# A helical minibinder against a DUF2255 family protein

The starting design was an 87-residue minibinder that laid its first and third helices against a DUF2255 family protein from Actinomycetes. All structures and binding outcomes here were computed, not measured.

Target sequence: MTPEELTLVCAAEELEIAARRWTPIWVVCVGAHPYVRSWYRRDTGWFAHVLKAGRAAVRVPGLQIDVTVEDIGALPAGLRSDIDAAYRTKYGRYGAGGVGPMVTDAAAATTLRLS

Starting binder: PEKEEIATTLQQDINFLKVLKRRLAYYKDDKENKDQDKEFTKKIDKYLKLLKKALANPDKDPKKIAKNKQEVAAELQEITLWLADNR

Predicted structure:
Amino acid sequence: MTPEELTLVCAAEELEIAARRWTPIWVVCVGAHPYVRSWYRRDTGWFAHVLKAGRAAVRVPGLQIDVTVEDIGALPAGLRSDIDAAYRTKYGRYGAGGVGPMVTDAAAATTLRLS
Amino acid sequence: PEKEEIATTLQQDINFLKVLKRRLAYYKDDKENKDQDKEFTKKIDKYLKLLKKALANPDKDPKKIAKNKQEVAAELQEITLWLADNR
């Protein structure tokens, strides 16, 4: 992923990931990597599809690219904390009902790194 | 301070209900889940109306506002779980 691509991905409010269909999901960036989560589920929906494939097309305004997905559900504590903070910062206006489910242990177990 | 916190949380729930409504509408061509999308959209519209009314007068009926917030929390969880399972 080029620096220019990373900038567009990280600035986007939502990222669309191509599983069985284009699926809008939240995206945050820590360091040089975007991260995505599926609230609760590892075995259904878009998450299971892209995890099995190991790759996916993603799109944001002005960009569509193919990425490699890496399952990092067993995160080091420091990285987990940084990713949780990124969700709270980027999506805090959606409150405990919105961002709360994204920063639980269950959600963290659904973390994918995009590259 | 308490009234400001209540208004903030009401606005936050309104914001997220709008996100969920848009995501459900994103799948409008999915005939398999059409009835469920319609039912969730109807519930969201109900709670948007109720929460906007509460935001306009946050100290008028605090027990009703608390009940509505509890119901919205349950609805947000139900819809996000369904989206995670089916999308």
């Amino acid at each position: 992923m080029t620096p220019e691509e990373l900038t567009l991905v990280c600035a986007a409010e939502e990222l669309e990931i191509a599983a069985r269909r284009w699926t809008p999901i939240w995206v945050v960036c820590v360091g040089a990597h975007p991260y995505v989560r599926s609230w609760y589920r590892r075995d259904t929906g878009w998450f299971a599809h892209v995890l099995k494939a190991g790759r996916a097309a993603v799109r944001v305004p002005g960009l569509q690219i193919d990425v490699t997905v890496e399952d990092i559900g067993a995160l080091p504590a420091g990285l987990r904390s940084d990713i949780d903070a990124a969700y709270r910062t980027k999506y805090g206006r959606y409150g405990a009902g919105g961002v709360g489910p994204m920063v639980t242990d269950a959600a963290a177990a659904t973390t994918l790194r995009l590259s | 301070p308490e009234k400001e916190e209540i208004a903030t949380t009401l606005q936050q729930d309104i914001n997220f209900l709008k996100v969920l409504k848009r995501r459900l509408a994103y799948y409008k061509d999915d005939k398999e889940n059409k009835d469920q999308d319609k039912e969730f959209t109807k519930k969201i519209d109900k709670y948007l109306k109720l929460l906007k009314k509460a935001l306009a007068n946050p100290d008028k009926d605090p027990k009703k506002i608390a009940k509505n917030k509890q119901e919205v929390a349950a609805e947000l969880q139900e819809i996000t779980l369904w989206l995670a399972d089916n999308r």

On helix 1, Gln12, Asn15, Phe16 and Val19 gathered around target Tyr94. Further along the binder, Arg22 and Arg23 paired with target Glu14, Tyr26 hydrogen-bonded to target Glu16, and Tyr27 and the loop residue Asp30 met target Arg21. Helix 3 ran along the target loop carrying Trp39, Tyr40 and Arg41. Each step edited the template, meaning the best binder so far.

## Step 1: tyrosine 26 to arginine, threonine 80 to valine, arginine 87 to threonine

This variant roughly matched the template in predicted affinity. Arg26 replaced a hydrogen bond to target Glu16 with a salt bridge, but left target Trp22 and approached the like charge of target Arg59. Val80 could not hydrogen-bond to target Tyr40, while Thr87 removed a positive charge near target Arg21. Gains and losses may have cancelled, and the template stayed.

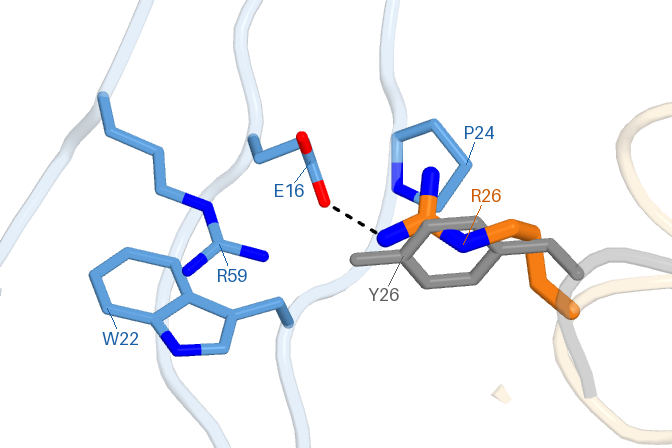
Tyrosine 26 to arginine, with the old side chain gray, the new one orange, and target Glu16, Trp22, Pro24 and Arg59 blue. Here and below, any dashes link polar atoms that lie close in one sampled model; the text follows the consensus of the predictions, so the two can differ.

## Step 2: phenylalanine 16 to glutamine, valine 19 to leucine, tyrosine 27 to lysine

For this variant, predicted affinity fell. The Phe16 ring had lain against target Trp26, Tyr94, Gly97 and Gly98. Glutamine found a backbone hydrogen bond at Gly98 but lost Trp26 and Gly97. Since Leu19 reached target Trp26 and Lys27 still touched target Arg21, losing the phenylalanine is a plausible cause.

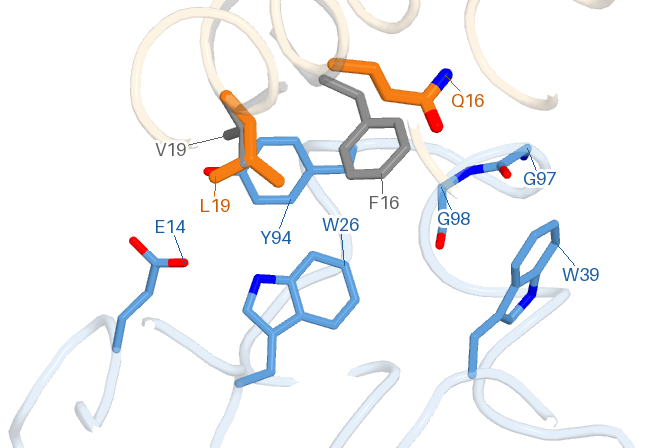
Phenylalanine 16 to glutamine and valine 19 to leucine, near target Trp26 and Tyr94.

## Step 3: arginine 23 to isoleucine, tyrosine 27 to phenylalanine, leucine 81 to phenylalanine

Placed in the template, these edits shifted modelled binding very unfavorably. Ile23 kept neither the salt bridge to target Glu14 nor the contact with target Pro24. Phe27 spread onto target Thr23 and Pro24, but Phe81 only grazed target Tyr40, and binder Asp30 parted from target Arg21. The added packing apparently could not replace the lost ion pairs.

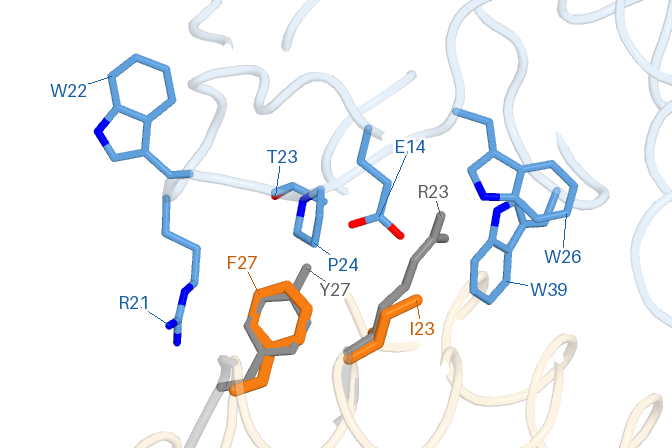
Arginine 23 to isoleucine and tyrosine 27 to phenylalanine, near target Glu14, Arg21 and Pro24.

## Step 4: asparagine 15 to aspartate, arginine 23 to alanine

This pair seemed to hurt predicted binding badly. Ala23 made no lasting contact with the target. Asp15 stayed against target Tyr94 but lost the hydrogen bond to the target's Arg93 backbone, probably because aspartate lacks the amide donor. Either loss could have contributed.

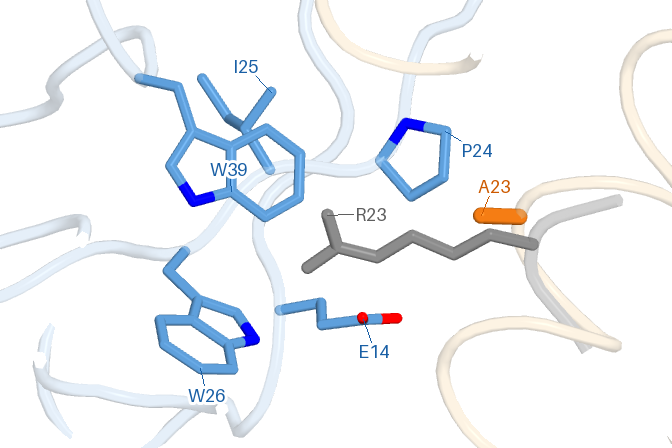
Arginine 23 to alanine, near target Glu14 and Pro24.

## Step 5: phenylalanine 16 to aspartate, arginine 22 to methionine, alanine 84 to glycine

The computed effect on binding was a large reduction. The binder could not be placed reliably, so there were no new contacts to read. Chemically, the edits put a charge where a ring had packed, removed a partner of target Glu14 and introduced a poor helix former, any of which might be costly.

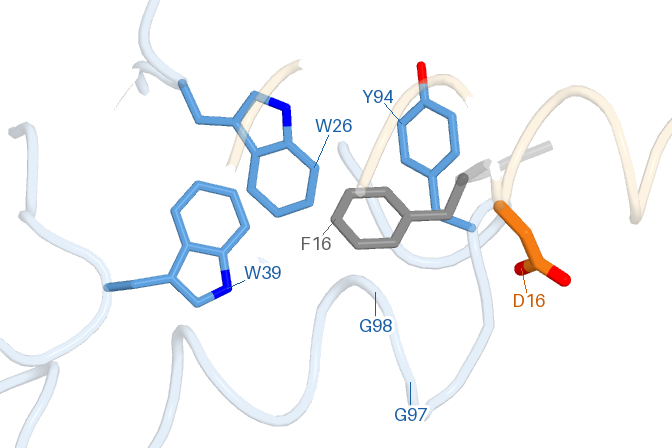
Phenylalanine 16 to aspartate, with target Trp26, Tyr94, Gly97 and Gly98.

## Step 6: alanine 84 to aspartate

After this single edit, predicted affinity was much higher. Alanine had simply rested against target Arg41, whereas aspartate hydrogen-bonded to the backbone of target Trp39, Tyr40 and Arg41. A short carboxylate is well suited to gathering a loop's backbone amides, which probably anchored helix 3. Binder Arg23 also gained a hydrogen bond to the target's Pro24 backbone. This variant became the template.

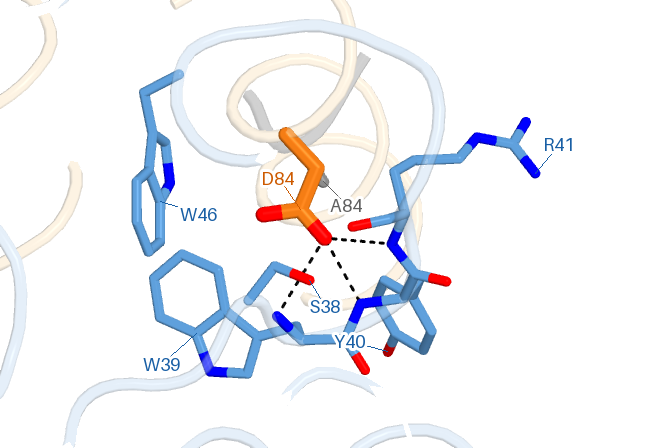
Alanine 84 to aspartate, beside target Ser38, Trp39, Tyr40 and Arg41.

## Step 7: leucine 81 to tyrosine, aspartate 84 to threonine, arginine 87 to isoleucine

This variant's predicted affinity decreased sharply from the new template's. Thr84 still lay against the target loop but lost the hydrogen bonds to its Trp39, Tyr40 and Arg41 backbone. Tyr81 gave up target Arg41, and the Ile87 backbone bonded to target Trp46 instead of Thr23. A looser grip on the loop is a reasonable reading, though no edit was isolated.

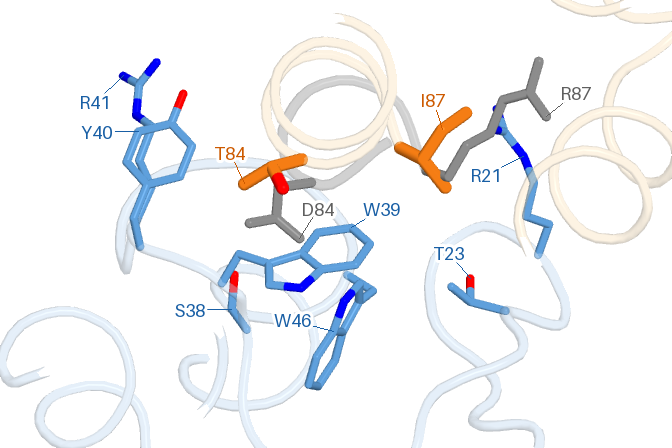
Aspartate 84 to threonine and arginine 87 to isoleucine, near target Trp39, Arg41 and Trp46.

## Step 8: arginine 23 to glycine, aspartate 30 to glutamate, threonine 80 to isoleucine

Here computed affinity fell steeply, and no trustworthy arrangement of the complex emerged. Glycine removed the side chain that had reached target Glu14 and Pro24, and may have weakened helix 1. Its share cannot be separated from those of the other edits.

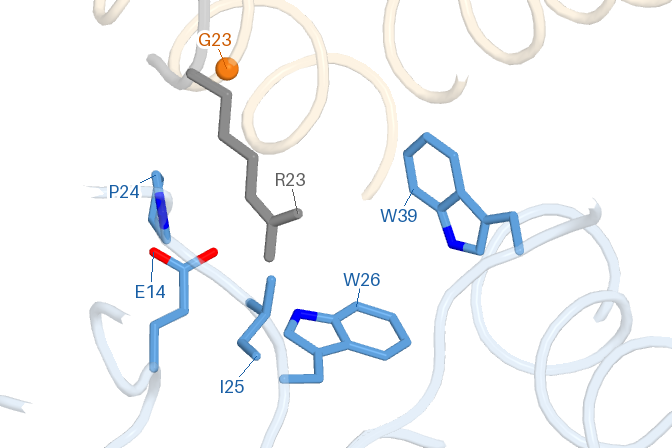
Arginine 23 to glycine, with target Glu14 and Pro24.

## Step 9: phenylalanine 16 to leucine, leucine 81 to phenylalanine, aspartate 85 to glutamate

Together these edits shifted predicted binding unfavorably. Leu16 retained target Tyr94, Gly97 and Gly98 but no longer reached target Trp26 or Trp39. Phe81 and Glu85 kept their predecessors' partners, which suggests that position 16 needed the breadth of a ring as well as hydrophobicity.

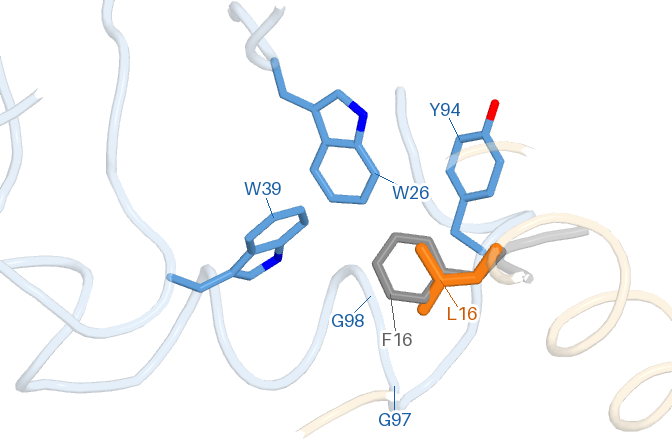
Phenylalanine 16 to leucine, near target Trp26, Trp39 and Tyr94.

## Step 10: arginine 23 to tryptophan, tyrosine 27 to phenylalanine

This pair seemed to matter little for modelled binding. Trp23 exchanged the salt bridge with target Glu14 for a hydrogen bond and settled against target Pro24, Trp26 and Trp39. Phe27 kept target Arg21 but lost Pro24. The indole's packing may have just offset those losses, and the template was unchanged.

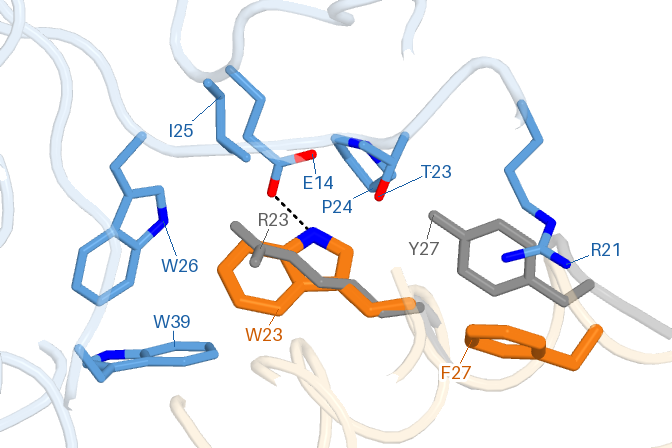
Arginine 23 to tryptophan and tyrosine 27 to phenylalanine, near target Glu14, Arg21, Trp26 and Trp39.

## Step 11: tyrosine 26 to tryptophan, tyrosine 27 to isoleucine, aspartate 84 to glycine

Judged against the template, the predicted effect was a large reduction in binding. Trp26 lay along target Arg21 to Pro24, abandoning tyrosine's hydrogen bonds to target Glu16 and Arg59. Ile27 only brushed target Arg21, and Gly84 lost the hydrogen bonds to the target loop. Weakening both helices' contacts at once probably explains the size of the drop.

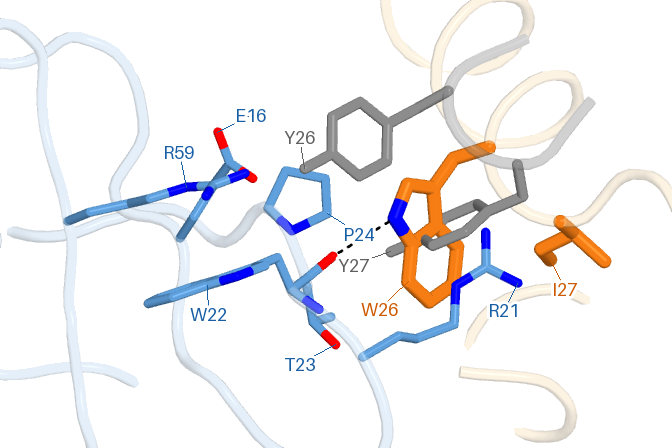
Tyrosine 26 to tryptophan and tyrosine 27 to isoleucine, near target Glu16, Arg21 and Arg59.

## Step 12: arginine 23 to tryptophan, tyrosine 27 to leucine, asparagine 68 to leucine

After these edits, predicted affinity was higher, and all three entered the template. Trp23 again hydrogen-bonded to target Glu14 and contacted target Pro24, Trp26 and Trp39. Leu27 leaned on target Arg21, while position 68 had no stable target contact before or after. The contacts were essentially those of step 10, so they do not explain the better result. The leucines may have stabilized the binder's helices.

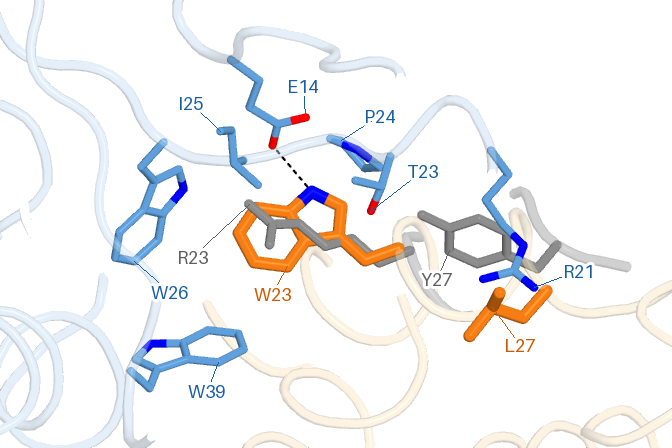
Arginine 23 to tryptophan and tyrosine 27 to leucine, near target Glu14, Arg21, Trp26 and Trp39.

## Step 13: aspartate 84 to alanine

This reversion about matched the template in predicted affinity. Ala84 still touched target Trp39 and Tyr40 but lost the hydrogen bonds to the loop. After step 6, the contacts alone would have suggested a penalty. Perhaps Trp23, now also holding target Trp39, made that anchor less necessary. The template kept Asp84.

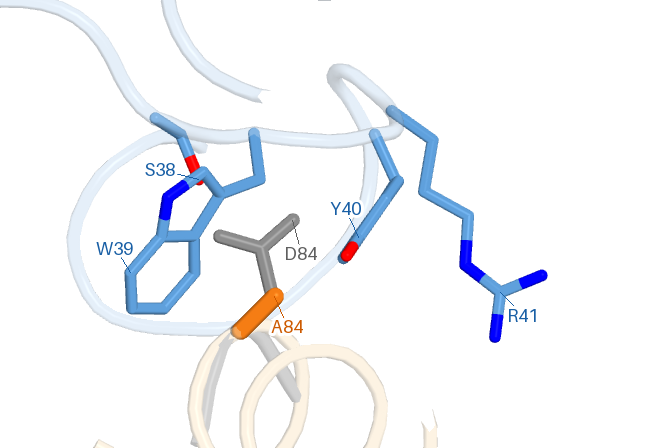
Aspartate 84 to alanine, beside target Trp39, Tyr40 and Arg41.

## Step 14: aspartate 84 to glutamine, aspartate 85 to glutamate

For this variant, computed affinity stayed about level. Gln84 preserved hydrogen bonds to the backbone of target Tyr40 and Arg41, though not Trp39, and Glu85 retained the salt bridge with target Arg41. The longer polar side chains appeared to be adequate substitutes, but were not carried forward.

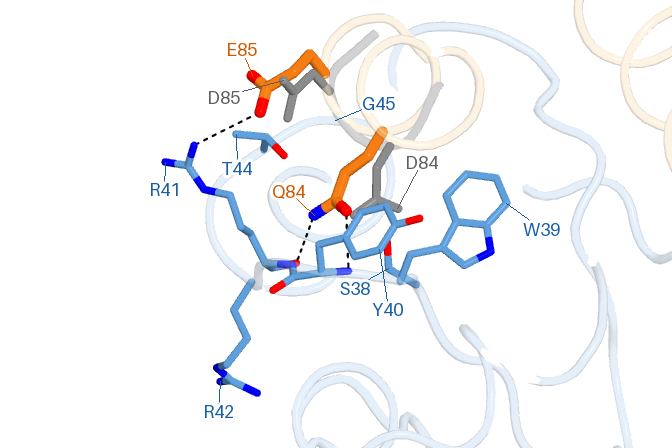
Aspartate 84 to glutamine and aspartate 85 to glutamate, near target Tyr40, Arg41 and Thr44.

## Step 15: leucine 27 to tryptophan, asparagine 86 to glutamine

In the template, these edits moved predicted binding unfavorably. Trp27 added contact with target Pro24, but Gln86 lost the backbone hydrogen bond to target Arg21, and binder Asp84 and Asp85 lost their bonds to target Thr44. The end of helix 3 may have sat less well.

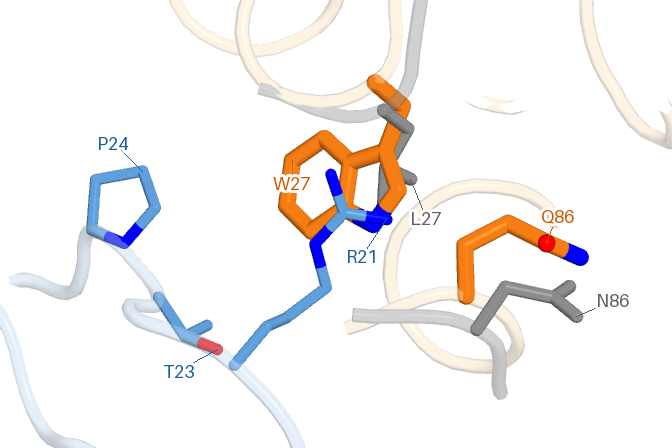
Leucine 27 to tryptophan and asparagine 86 to glutamine, with target Arg21, Thr23 and Pro24.

## Step 16: glutamate 2 to threonine, asparagine 86 to valine

This pair seemed to help predicted binding, and both edits joined the template. Position 2 stayed off the interface, and Val86 kept the same backbone hydrogen bond to target Arg21. Nearby, binder Asp84 gained a hydrogen bond to target Ser38 and binder Arg87 one to target Thr23, while binder Asp85 lost its bonds to target Arg41 and Thr44. The benefit was probably indirect and cannot be assigned to either edit.

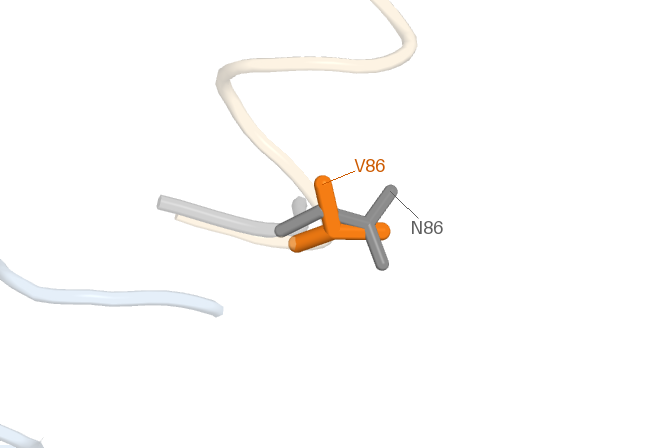
Asparagine 86 to valine, with no target residue close enough to draw.

## Step 17: tryptophan 23 to lysine

The effect on modelled binding was a reduction. Lys23 formed a salt bridge with target Glu14, hydrogen-bonded to the target's Pro24 backbone and touched target Trp39, but lost the indole's packing against target Pro24 and Trp26. At this site, a broad ring seemed worth more than lysine's charge.

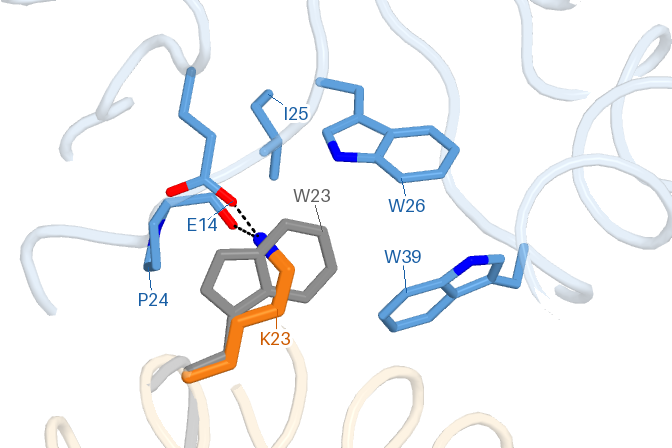
Tryptophan 23 to lysine, near target Glu14, Pro24, Trp26 and Trp39.

## Step 18: tryptophan 23 to valine, leucine 83 to phenylalanine

After these edits, predicted affinity was much lower. Val23 reached only target Pro24, leaving Glu14 and both tryptophans, while Phe83 touched target Trp39 as leucine had. Position 23 is the likelier cause, in keeping with the earlier variants that carried isoleucine, alanine or glycine there.

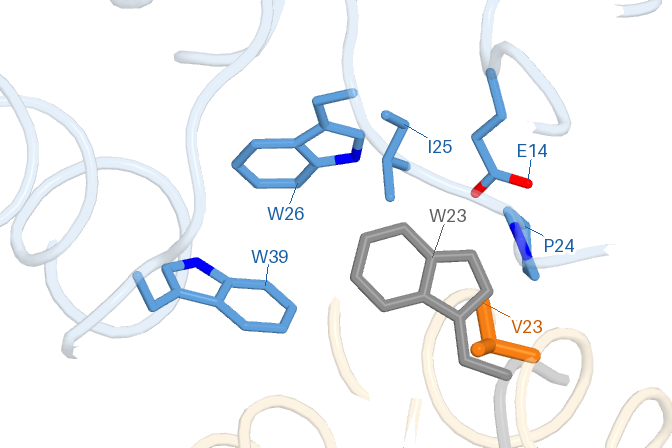
Tryptophan 23 to valine, with target Glu14, Pro24, Trp26 and Trp39.

## Step 19: glutamine 77 to methionine, aspartate 85 to threonine

This variant roughly matched the template's predicted affinity and did not replace it. Before and after, position 77 only skimmed target Tyr40, and position 85 target Thr44 and Gly45. Binder Asp85 had already lost its salt bridge, so there was presumably little left to disturb.

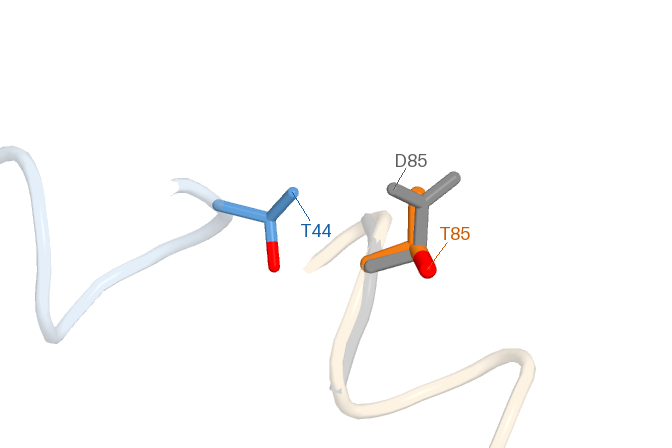
Aspartate 85 to threonine, near target Thr44.

## The final design

The best design was the template from step 16, predicted to bind far better than the start, with a confidently modelled interface. It carried Thr2, Trp23, Leu27, Leu68, Asp84 and Val86.

Final binder: PTKEEIATTLQQDINFLKVLKRWLAYLKDDKENKDQDKEFTKKIDKYLKLLKKALANPDKDPKKIAKLKQEVAAELQEITLWLDDVR

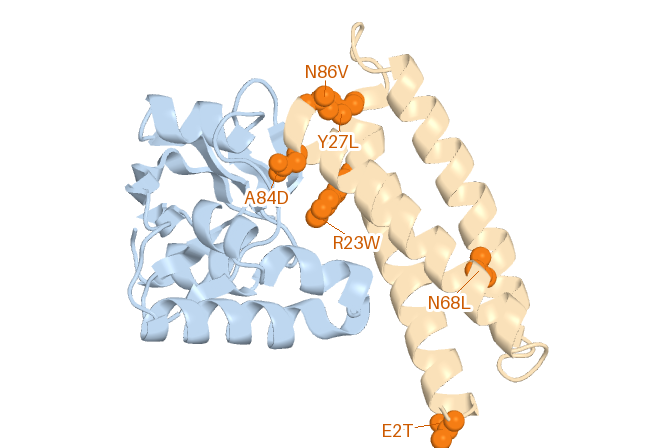
The final complex, with the target pale blue, the binder pale orange and side chains that differ from the start as orange spheres.

## What this target wants from a binder

The predictions favored two aromatic anchors on helix 1. Phe16 covered target Trp26, Tyr94, Gly97 and Gly98, and every variant replacing it fared worse, though always alongside other edits. Position 23 did best with a large side chain that could both pack and donate a hydrogen bond to target Glu14: tryptophan beat lysine, and arginine was serviceable. Around these, the best design kept Asn15 on the target's Arg93 backbone, Arg22 on target Glu14, Tyr26 on target Glu16, and Leu27 and Asp30 on target Arg21.

On helix 3, the predictions favored aspartate at position 84, accepting hydrogen bonds from the target's Trp39 to Arg41 backbone. Its advantage was large in the starting design, but once Trp23, Leu27 and Leu68 were present, alanine did about as well. Positions 77 and 85 appeared tolerant in the final template.

The computed results argued against glycine or short aliphatic side chains at position 23 and against losing the ring at 16. More tentatively, since each came with other edits, they also disfavored glycine at 84, aromatics at 81, and tryptophan at 26 or 27.